Biochemist: The target is a phosphatase from Roseibacillus persicicus, or possibly one domain of it: MKAPITNCYIVEPGKLIAGEYPRDLEEESSQKKIDSLLAAGVSLFLDLTEEGEGRNPLLPYTHLIREATHQRLPIPDVSTPRNQAEAARILDVIDGAIAKDETVYVHCWGGIGRTGTIVGCWLARHHGGGSAGYTRLQQIWKTCPKSATRDSPETAAQRQFVKDWPAGQ

The starting binder is a nanobody: QVQLQESGGGLVQAGGSLRLSCAASGTSFNVIADGWYRQAPGKQREWVAGILSRGKAYYADFVKGRFTISRDNAKNTVFLQMNSLKPEDTAVYYCNRKLRAGVGGSTPWGKGTQVTVSS

Folding the sequences together gives this model.
Amino acid sequence: MKAPITNCYIVEPGKLIAGEYPRDLEEESSQKKIDSLLAAGVSLFLDLTEEGEGRNPLLPYTHLIREATHQRLPIPDVSTPRNQAEAARILDVIDGAIAKDETVYVHCWGGIGRTGTIVGCWLARHHGGGSAGYTRLQQIWKTCPKSATRDSPETAAQRQFVKDWPAGQ
Amino acid sequence: QVQLQESGGGLVQAGGSLRLSCAASGTSFNVIADGWYRQAPGKQREWVAGILSRGKAYYADFVKGRFTISRDNAKNTVFLQMNSLKPEDTAVYYCNRKLRAGVGGSTPWGKGTQVTVSS
């Protein structure tokens, strides 16, 4: 397996990893997941979930990340960012961290919809626009086990948001 | 601030062993993890193993107990002991040190060390 935990994928080695919410219900197994990401060099956990998201709030993981940092930049579930400017700010946080030689783990709940949207836009920014970025995302997504049963991004609107992304933005 | 030099690669027959070294210069404070990565021709660089600042080690599934990462803090050196080597382990191996967010300095990739496993 190329990735540090199940249901994540390497977007750019040493720079950007993407995947699902990095814990489960149990503290010990959650600590093992977080430690695997830390051992792979993650220094910033970029959290696309909303605070209090869902019927039952997601269990926090920030007490498990030791020396790394957590930053929440929320996107409503099953949605695109509000507009391209909102998404660009998220991409700027990723690129700012990478410029400081950090490794970013970007995630939402499932690592599919919101995460795929941001990863797709990031690839579009760096690889010649939305069409190229989307194609590249599909290649990388195949390395995540969830790709056997799910498409990323999750919704047609999210996929179109990526395809519409201008190069360099 | 941190510079890394990989060594210890070479040509070895399948089933053999190699010990890679990664000499770090610069700060050893605020380290999150040290890691080993590898890249075969035409493939993406992939994570092999990592060791946390507190010493706990983690491995990619393909390692299957054949490799051991360790660190000698007195020498500021990270090792990868590779046993039961297979031809598919042939790659350039790189080490990398990750510092806590907000700490200055760069941890660029080094030149790596070539491991070639013959059948």

Where does it sit?

Structural biologist: On a patch centered on the target's helix from Asp35 to Ala40, flanked by loops bearing Pro13 and Gly14, Arg66 and Glu67, and Asp101 and Glu102. Numbering runs sequentially along each chain, with no antibody scheme. Every structure and binding outcome here is computed, not measured. Each candidate is compared with the template, the best design so far.

Biochemist: What would you expect from Gly50Ser/Arg54Ala/Ala101Val?

Structural biologist: Expect weaker binding, likely. In the template's CDR2, Gly50 grazes the target's Ala39, and Arg54 lies near the target's like-charged Arg66. Ala101 in CDR3 brushes the target's Ser43, Thr69 and Glu102. The candidate has no reliable pose, and the blame can't be divided among three substitutions.

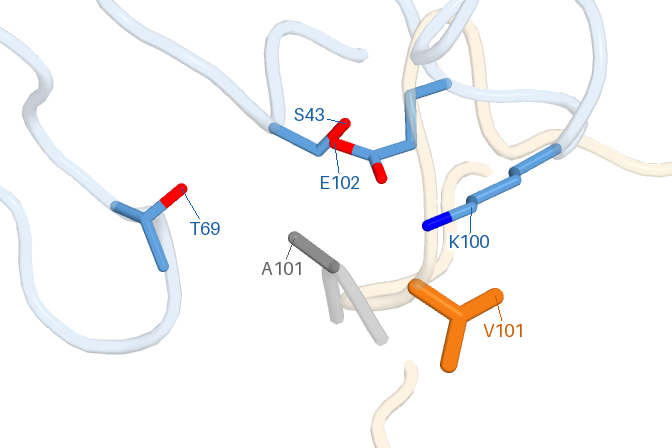
Ala101Val laid onto the template's pose near Ser43, Thr69, Lys100 and Glu102, with the old side chain gray, the new one orange and target residues blue. Throughout, dashed lines are the polar contacts of just the one model drawn; only those that persist from model to model count as bonds in the text.

Biochemist: Does Gly105Ala help or hurt?

Structural biologist: Neither, by prediction. This CDR3 glycine only skims the target's Lys100 and Asp101, and alanine makes no lasting contact, so there seems little to lose. The template stays.

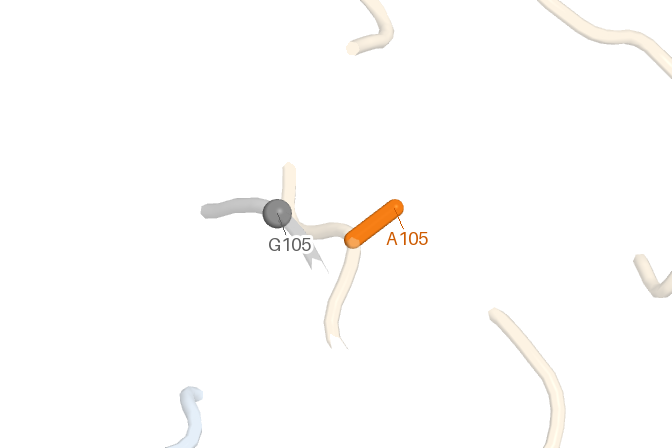
Gly105Ala, with no target residue close enough to draw.

Biochemist: What does Gly102Arg do to binding?

Structural biologist: Predicted binding becomes weaker. Gly102 in CDR3 lightly touches the target's Glu102, so a positive charge might look attractive, but the candidate finds no convincing pose. The loop may need glycine's small size or flexibility here.

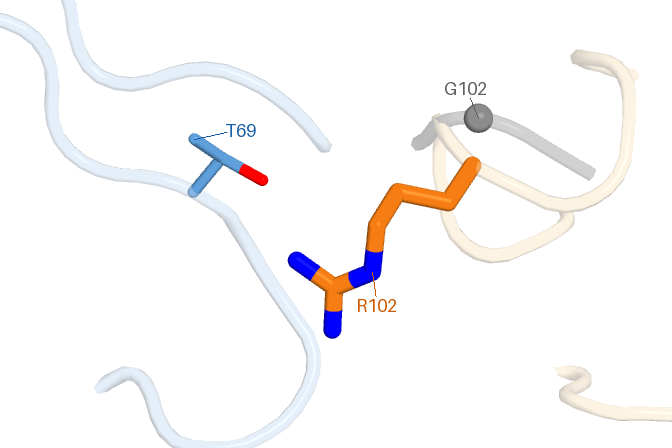
Gly102Arg beside the target's Thr69.

Biochemist: Does Arg54Gly hold the target more firmly than the template does?

Structural biologist: No, less firmly, in the model. Removing the charge near the target's Arg66 should relieve repulsion, yet the pose becomes uncertain. The template's contacts don't explain that. Perhaps the arginine offers something that outweighs the repulsion, or glycine loosens CDR2.

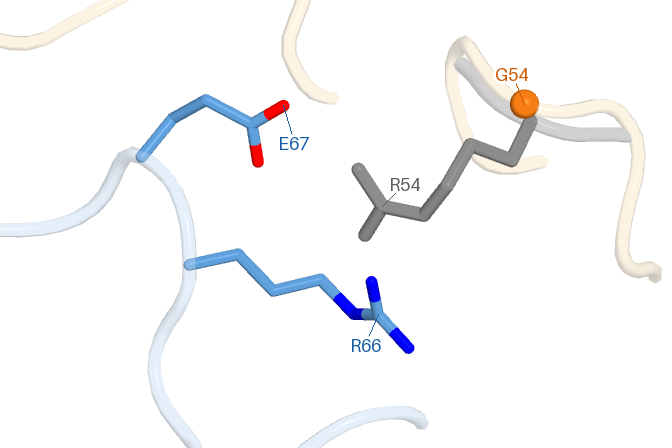
Arg54Gly near the target's Arg66 and Glu67.

Biochemist: What should I expect from Lys98Leu?

Structural biologist: Expect much weaker binding. Lys98 in CDR3 rests against the target's Gly41 and hydrogen-bonds to the Gly14 backbone and to Thr103. Leucine's side chain can make neither bond, which may be why no dependable pose emerges.

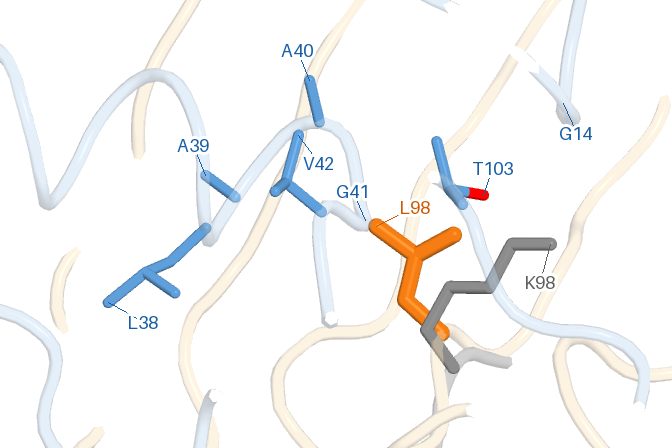
Lys98Leu laid onto the template's pose near the target's Gly14, Leu38 to Val42, and Thr103.

Biochemist: And Lys98Tyr: help or harm?

Structural biologist: It hurts the prediction badly, again leaving no trustworthy pose. Tyrosine can donate a hydrogen bond, but from a bulky, uncharged ring. Both results suggest that reaching the target's Gly14 and Thr103 takes a slender, flexible chain with a charged amine at its tip.

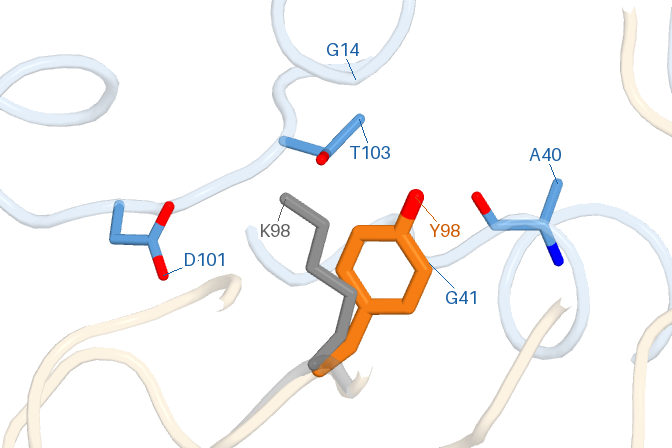
Lys98Tyr laid onto the template's pose near the target's Gly14, Ala40, Gly41, Asp101 and Thr103.

Biochemist: What consequence does Ser106Ala have?

Structural biologist: Essentially none; computed binding is about the same. Serine and alanine at this CDR3 position both just graze the target's Asp101, so the hydroxyl appears dispensable. The template keeps serine.

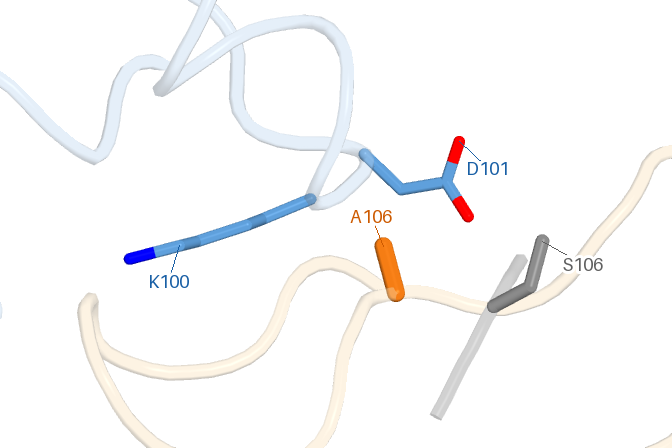
Ser106Ala near the target's Lys100 and Asp101.

Biochemist: I'm curious whether Ala33Glu gives a firmer hold.

Structural biologist: No, the predicted hold is far weaker. Ala33 in CDR1 nestles against the target's Ala39, and with glutamate the model can't place the binder reliably. A longer, charged side chain probably fits poorly against that small nonpolar surface.

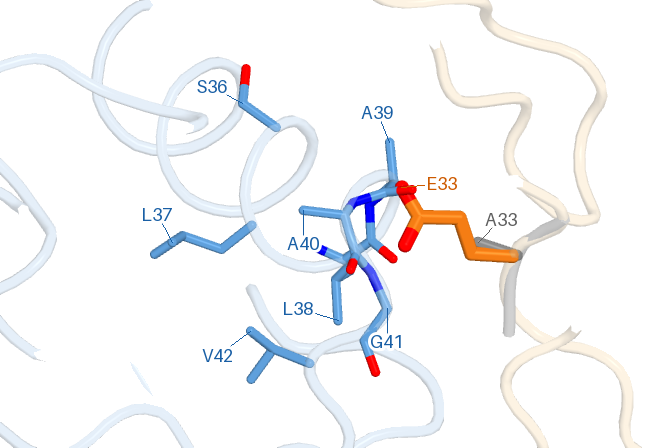
Ala33Glu laid onto the template's pose beside the target's Ser36 to Val42.

Biochemist: What would you expect with Ile32Val?

Structural biologist: Expect much weaker binding, probably. Ile32 in CDR1 lies against the target's Leu38, Ser43, Glu67 and Ala68. Valine is only one carbon smaller, yet no clear pose survives. It may be too short to span that surface.

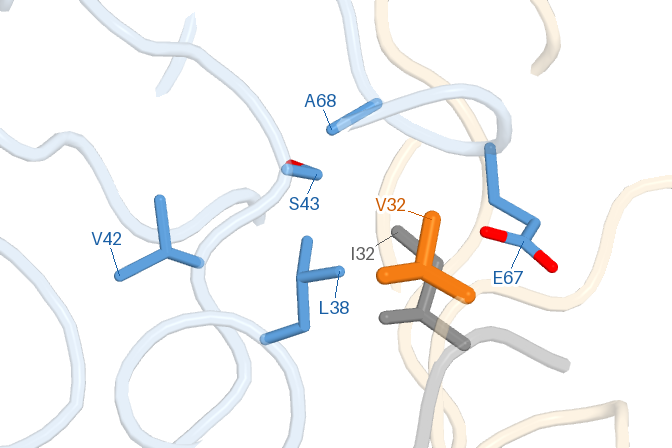
Ile32Val among the target's Leu38, Val42, Ser43, Glu67 and Ala68.

Biochemist: Does Ala101Arg/Gly105Ala/Thr107Ser help or hurt?

Structural biologist: It helps predicted binding, and this candidate becomes the template. Where Ala101 hardly met the target, arginine lies along Leu44, Thr69 and Glu102, hydrogen-bonds to Gln71 and forms a salt bridge with Glu102. The binder's Ala105 has no lasting contact, and its Ser107 merely brushes the target's Asp101, giving up threonine's hydrogen bonds. A long cation suits that partly acidic surface, but the three substitutions arrive together, so none can claim the gain.

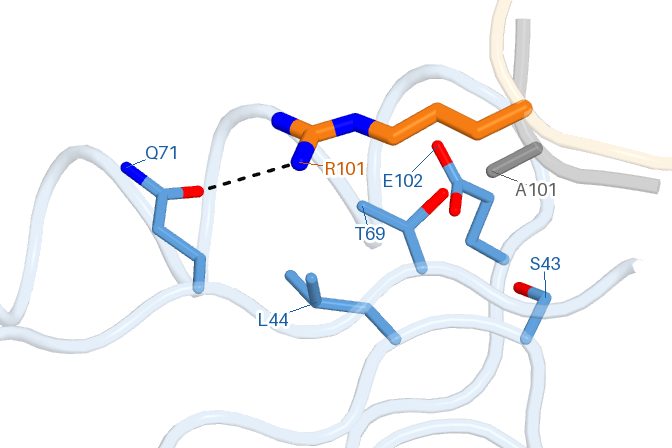
Ala101Arg with the target's Ser43, Leu44, Thr69, Gln71 and Glu102.

Biochemist: How does Ile32Leu affect binding?

Structural biologist: Modelled binding becomes stronger, so leucine joins the template. It settles against the target's Gly41 and Ser43, whereas isoleucine met Leu38, Ser43, Glu67 and Ala68. Elsewhere, the binder's Asp61 loses its packing and salt bridge with the target's Lys2, and the binder's Arg101 loses its bond to Gln71. The contacts alone don't account for the gain. Leucine keeps the bulk that valine lacks, and its different branching may seat CDR1 better.

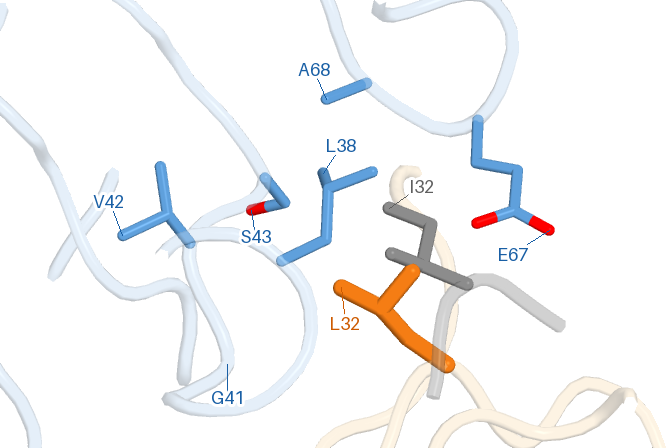
Ile32Leu near the target's Leu38, Gly41, Val42, Ser43, Glu67 and Ala68.

Biochemist: Is the target held more firmly with Asp34Gly?

Structural biologist: No, far less firmly, by prediction, and without a credible pose. Asp34 in CDR1 makes only glancing contact with the target's Ala39, which doesn't explain such a drop. It might support the binder's own structure.

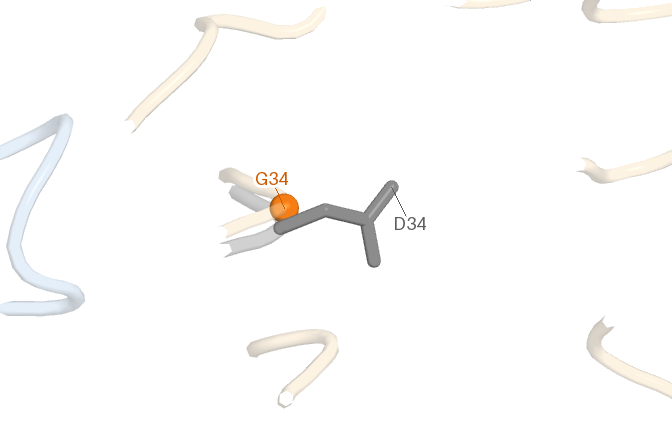
Asp34Gly, with no target residue near enough to show.

Biochemist: What do you expect from Asp34Asn/Lys98Leu/Gly104Ser?

Structural biologist: Expect much weaker binding, with no settled pose. In this template, Lys98 keeps its earlier contacts and also engages the target's Asp101 through a salt bridge and a bond to its backbone. The binder's Asp34 only skims the target's Ala39, and its Gly104 has no stable partner. Lys98Leu was very damaging alone and could suffice here, so we learn little about the other two.

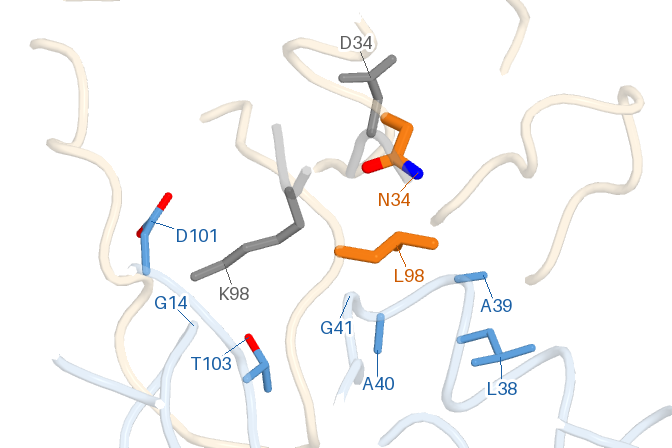
Lys98Leu and Asp34Asn laid onto the template's pose near the target's Gly14, Leu38 to Gly41, Asp101 and Thr103.

Biochemist: On the current template, does Ser106Ala help or hurt?

Structural biologist: It helps, the model says, and is carried forward. Alanine now presses against the target's Asp101, which serine only grazed. The binder's Ser107 gains a hydrogen bond to Asp101, and its Gly102 gains a backbone hydrogen bond to the target's Glu102, although its Arg101 loses the salt bridge there. The same substitution was neutral earlier, so the intervening changes may have positioned CDR3 to benefit.

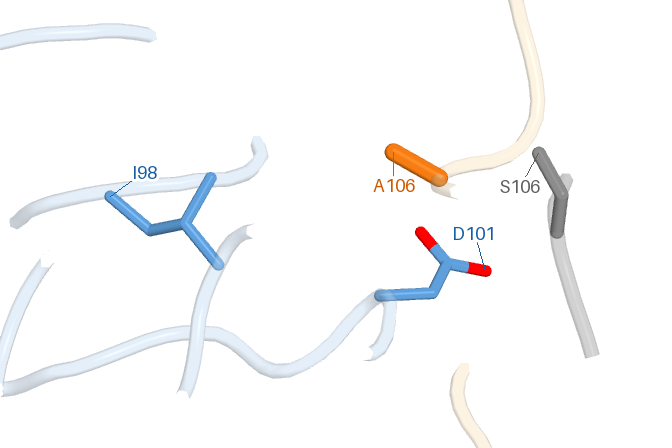
Ser106Ala next to the target's Ile98 and Asp101.

Biochemist: What does Arg54Val do?

Structural biologist: Predicted binding becomes much weaker. In this template, Arg54 forms salt bridges with the target's Asp35 and Glu67, despite Arg66 nearby. Valine makes no lasting contact. The binder's Arg100 gains packing on Glu67, but its Gly102 loses the bond to Glu102. Every candidate lacking Arg54 fares worse, which suggests that attraction to the two acids outweighs the repulsion.

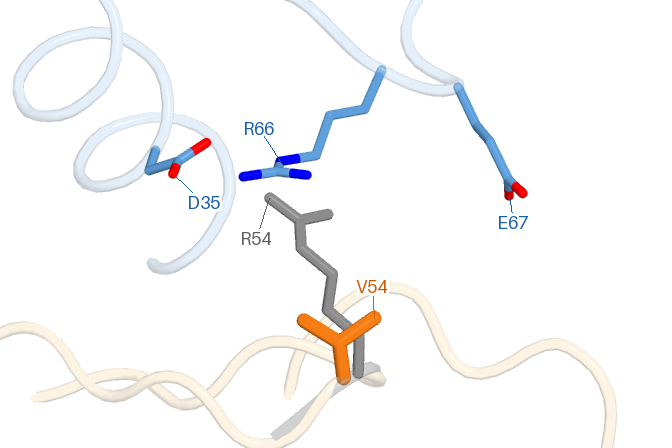
Arg54Val facing the target's Asp35, Arg66 and Glu67.

Biochemist: Which design is best overall?

Structural biologist: The one carrying Ile32Leu/Ala101Arg/Gly105Ala/Ser106Ala/Thr107Ser. It has a confidently modelled interface and is predicted to bind far better than the start.

Its sequence is: QVQLQESGGGLVQAGGSLRLSCAASGTSFNVLADGWYRQAPGKQREWVAGILSRGKAYYADFVKGRFTISRDNAKNTVFLQMNSLKPEDTAVYYCNRKLRRGVGAASPWGKGTQVTVSS

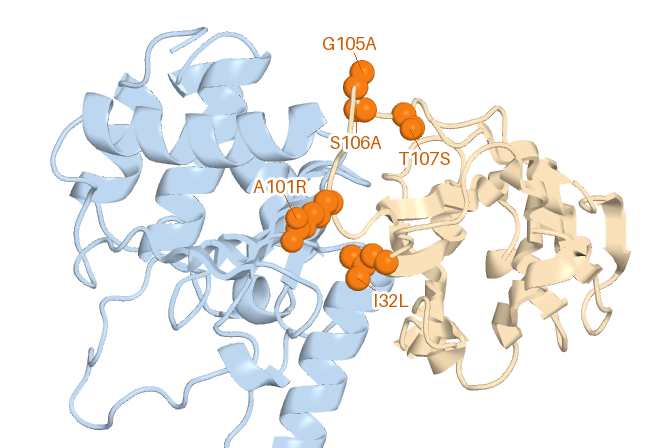
The whole final complex, with the target pale blue, the binder pale orange and side chains that differ from the start as orange spheres.

Biochemist: So what does this target want from a binder?

Structural biologist: The predictions favor close packing around its helix, with positive charges at the edges. On the binder, position 32 suits leucine, which ends up against the target's Gly41, Ser43 and Glu67, and position 33 suits a small alanine against Ala39. The binder's Leu52, Tyr58, Trp47 and Tyr37 also meet the helix, while its Arg45 and Trp109 cover the target's Pro13, though none of these six is varied.

The favored charges are Lys98, reaching the target's Gly14, Asp101 and Thr103, and Arg54, bridging Asp35 and Glu67. The binder's Arg100 pairs with Glu67 too. Arg101 arrives in an improved candidate, but its polar contacts don't persist. Further along CDR3, the models favor small residues: Gly102 against the target's Glu102, and Ala106 and Ser107 against its Asp101.

They disfavor shortening position 32 to valine, putting glutamate at 33, glycine at 34 or arginine at 102, and trading Arg54 or Lys98 for uncharged residues.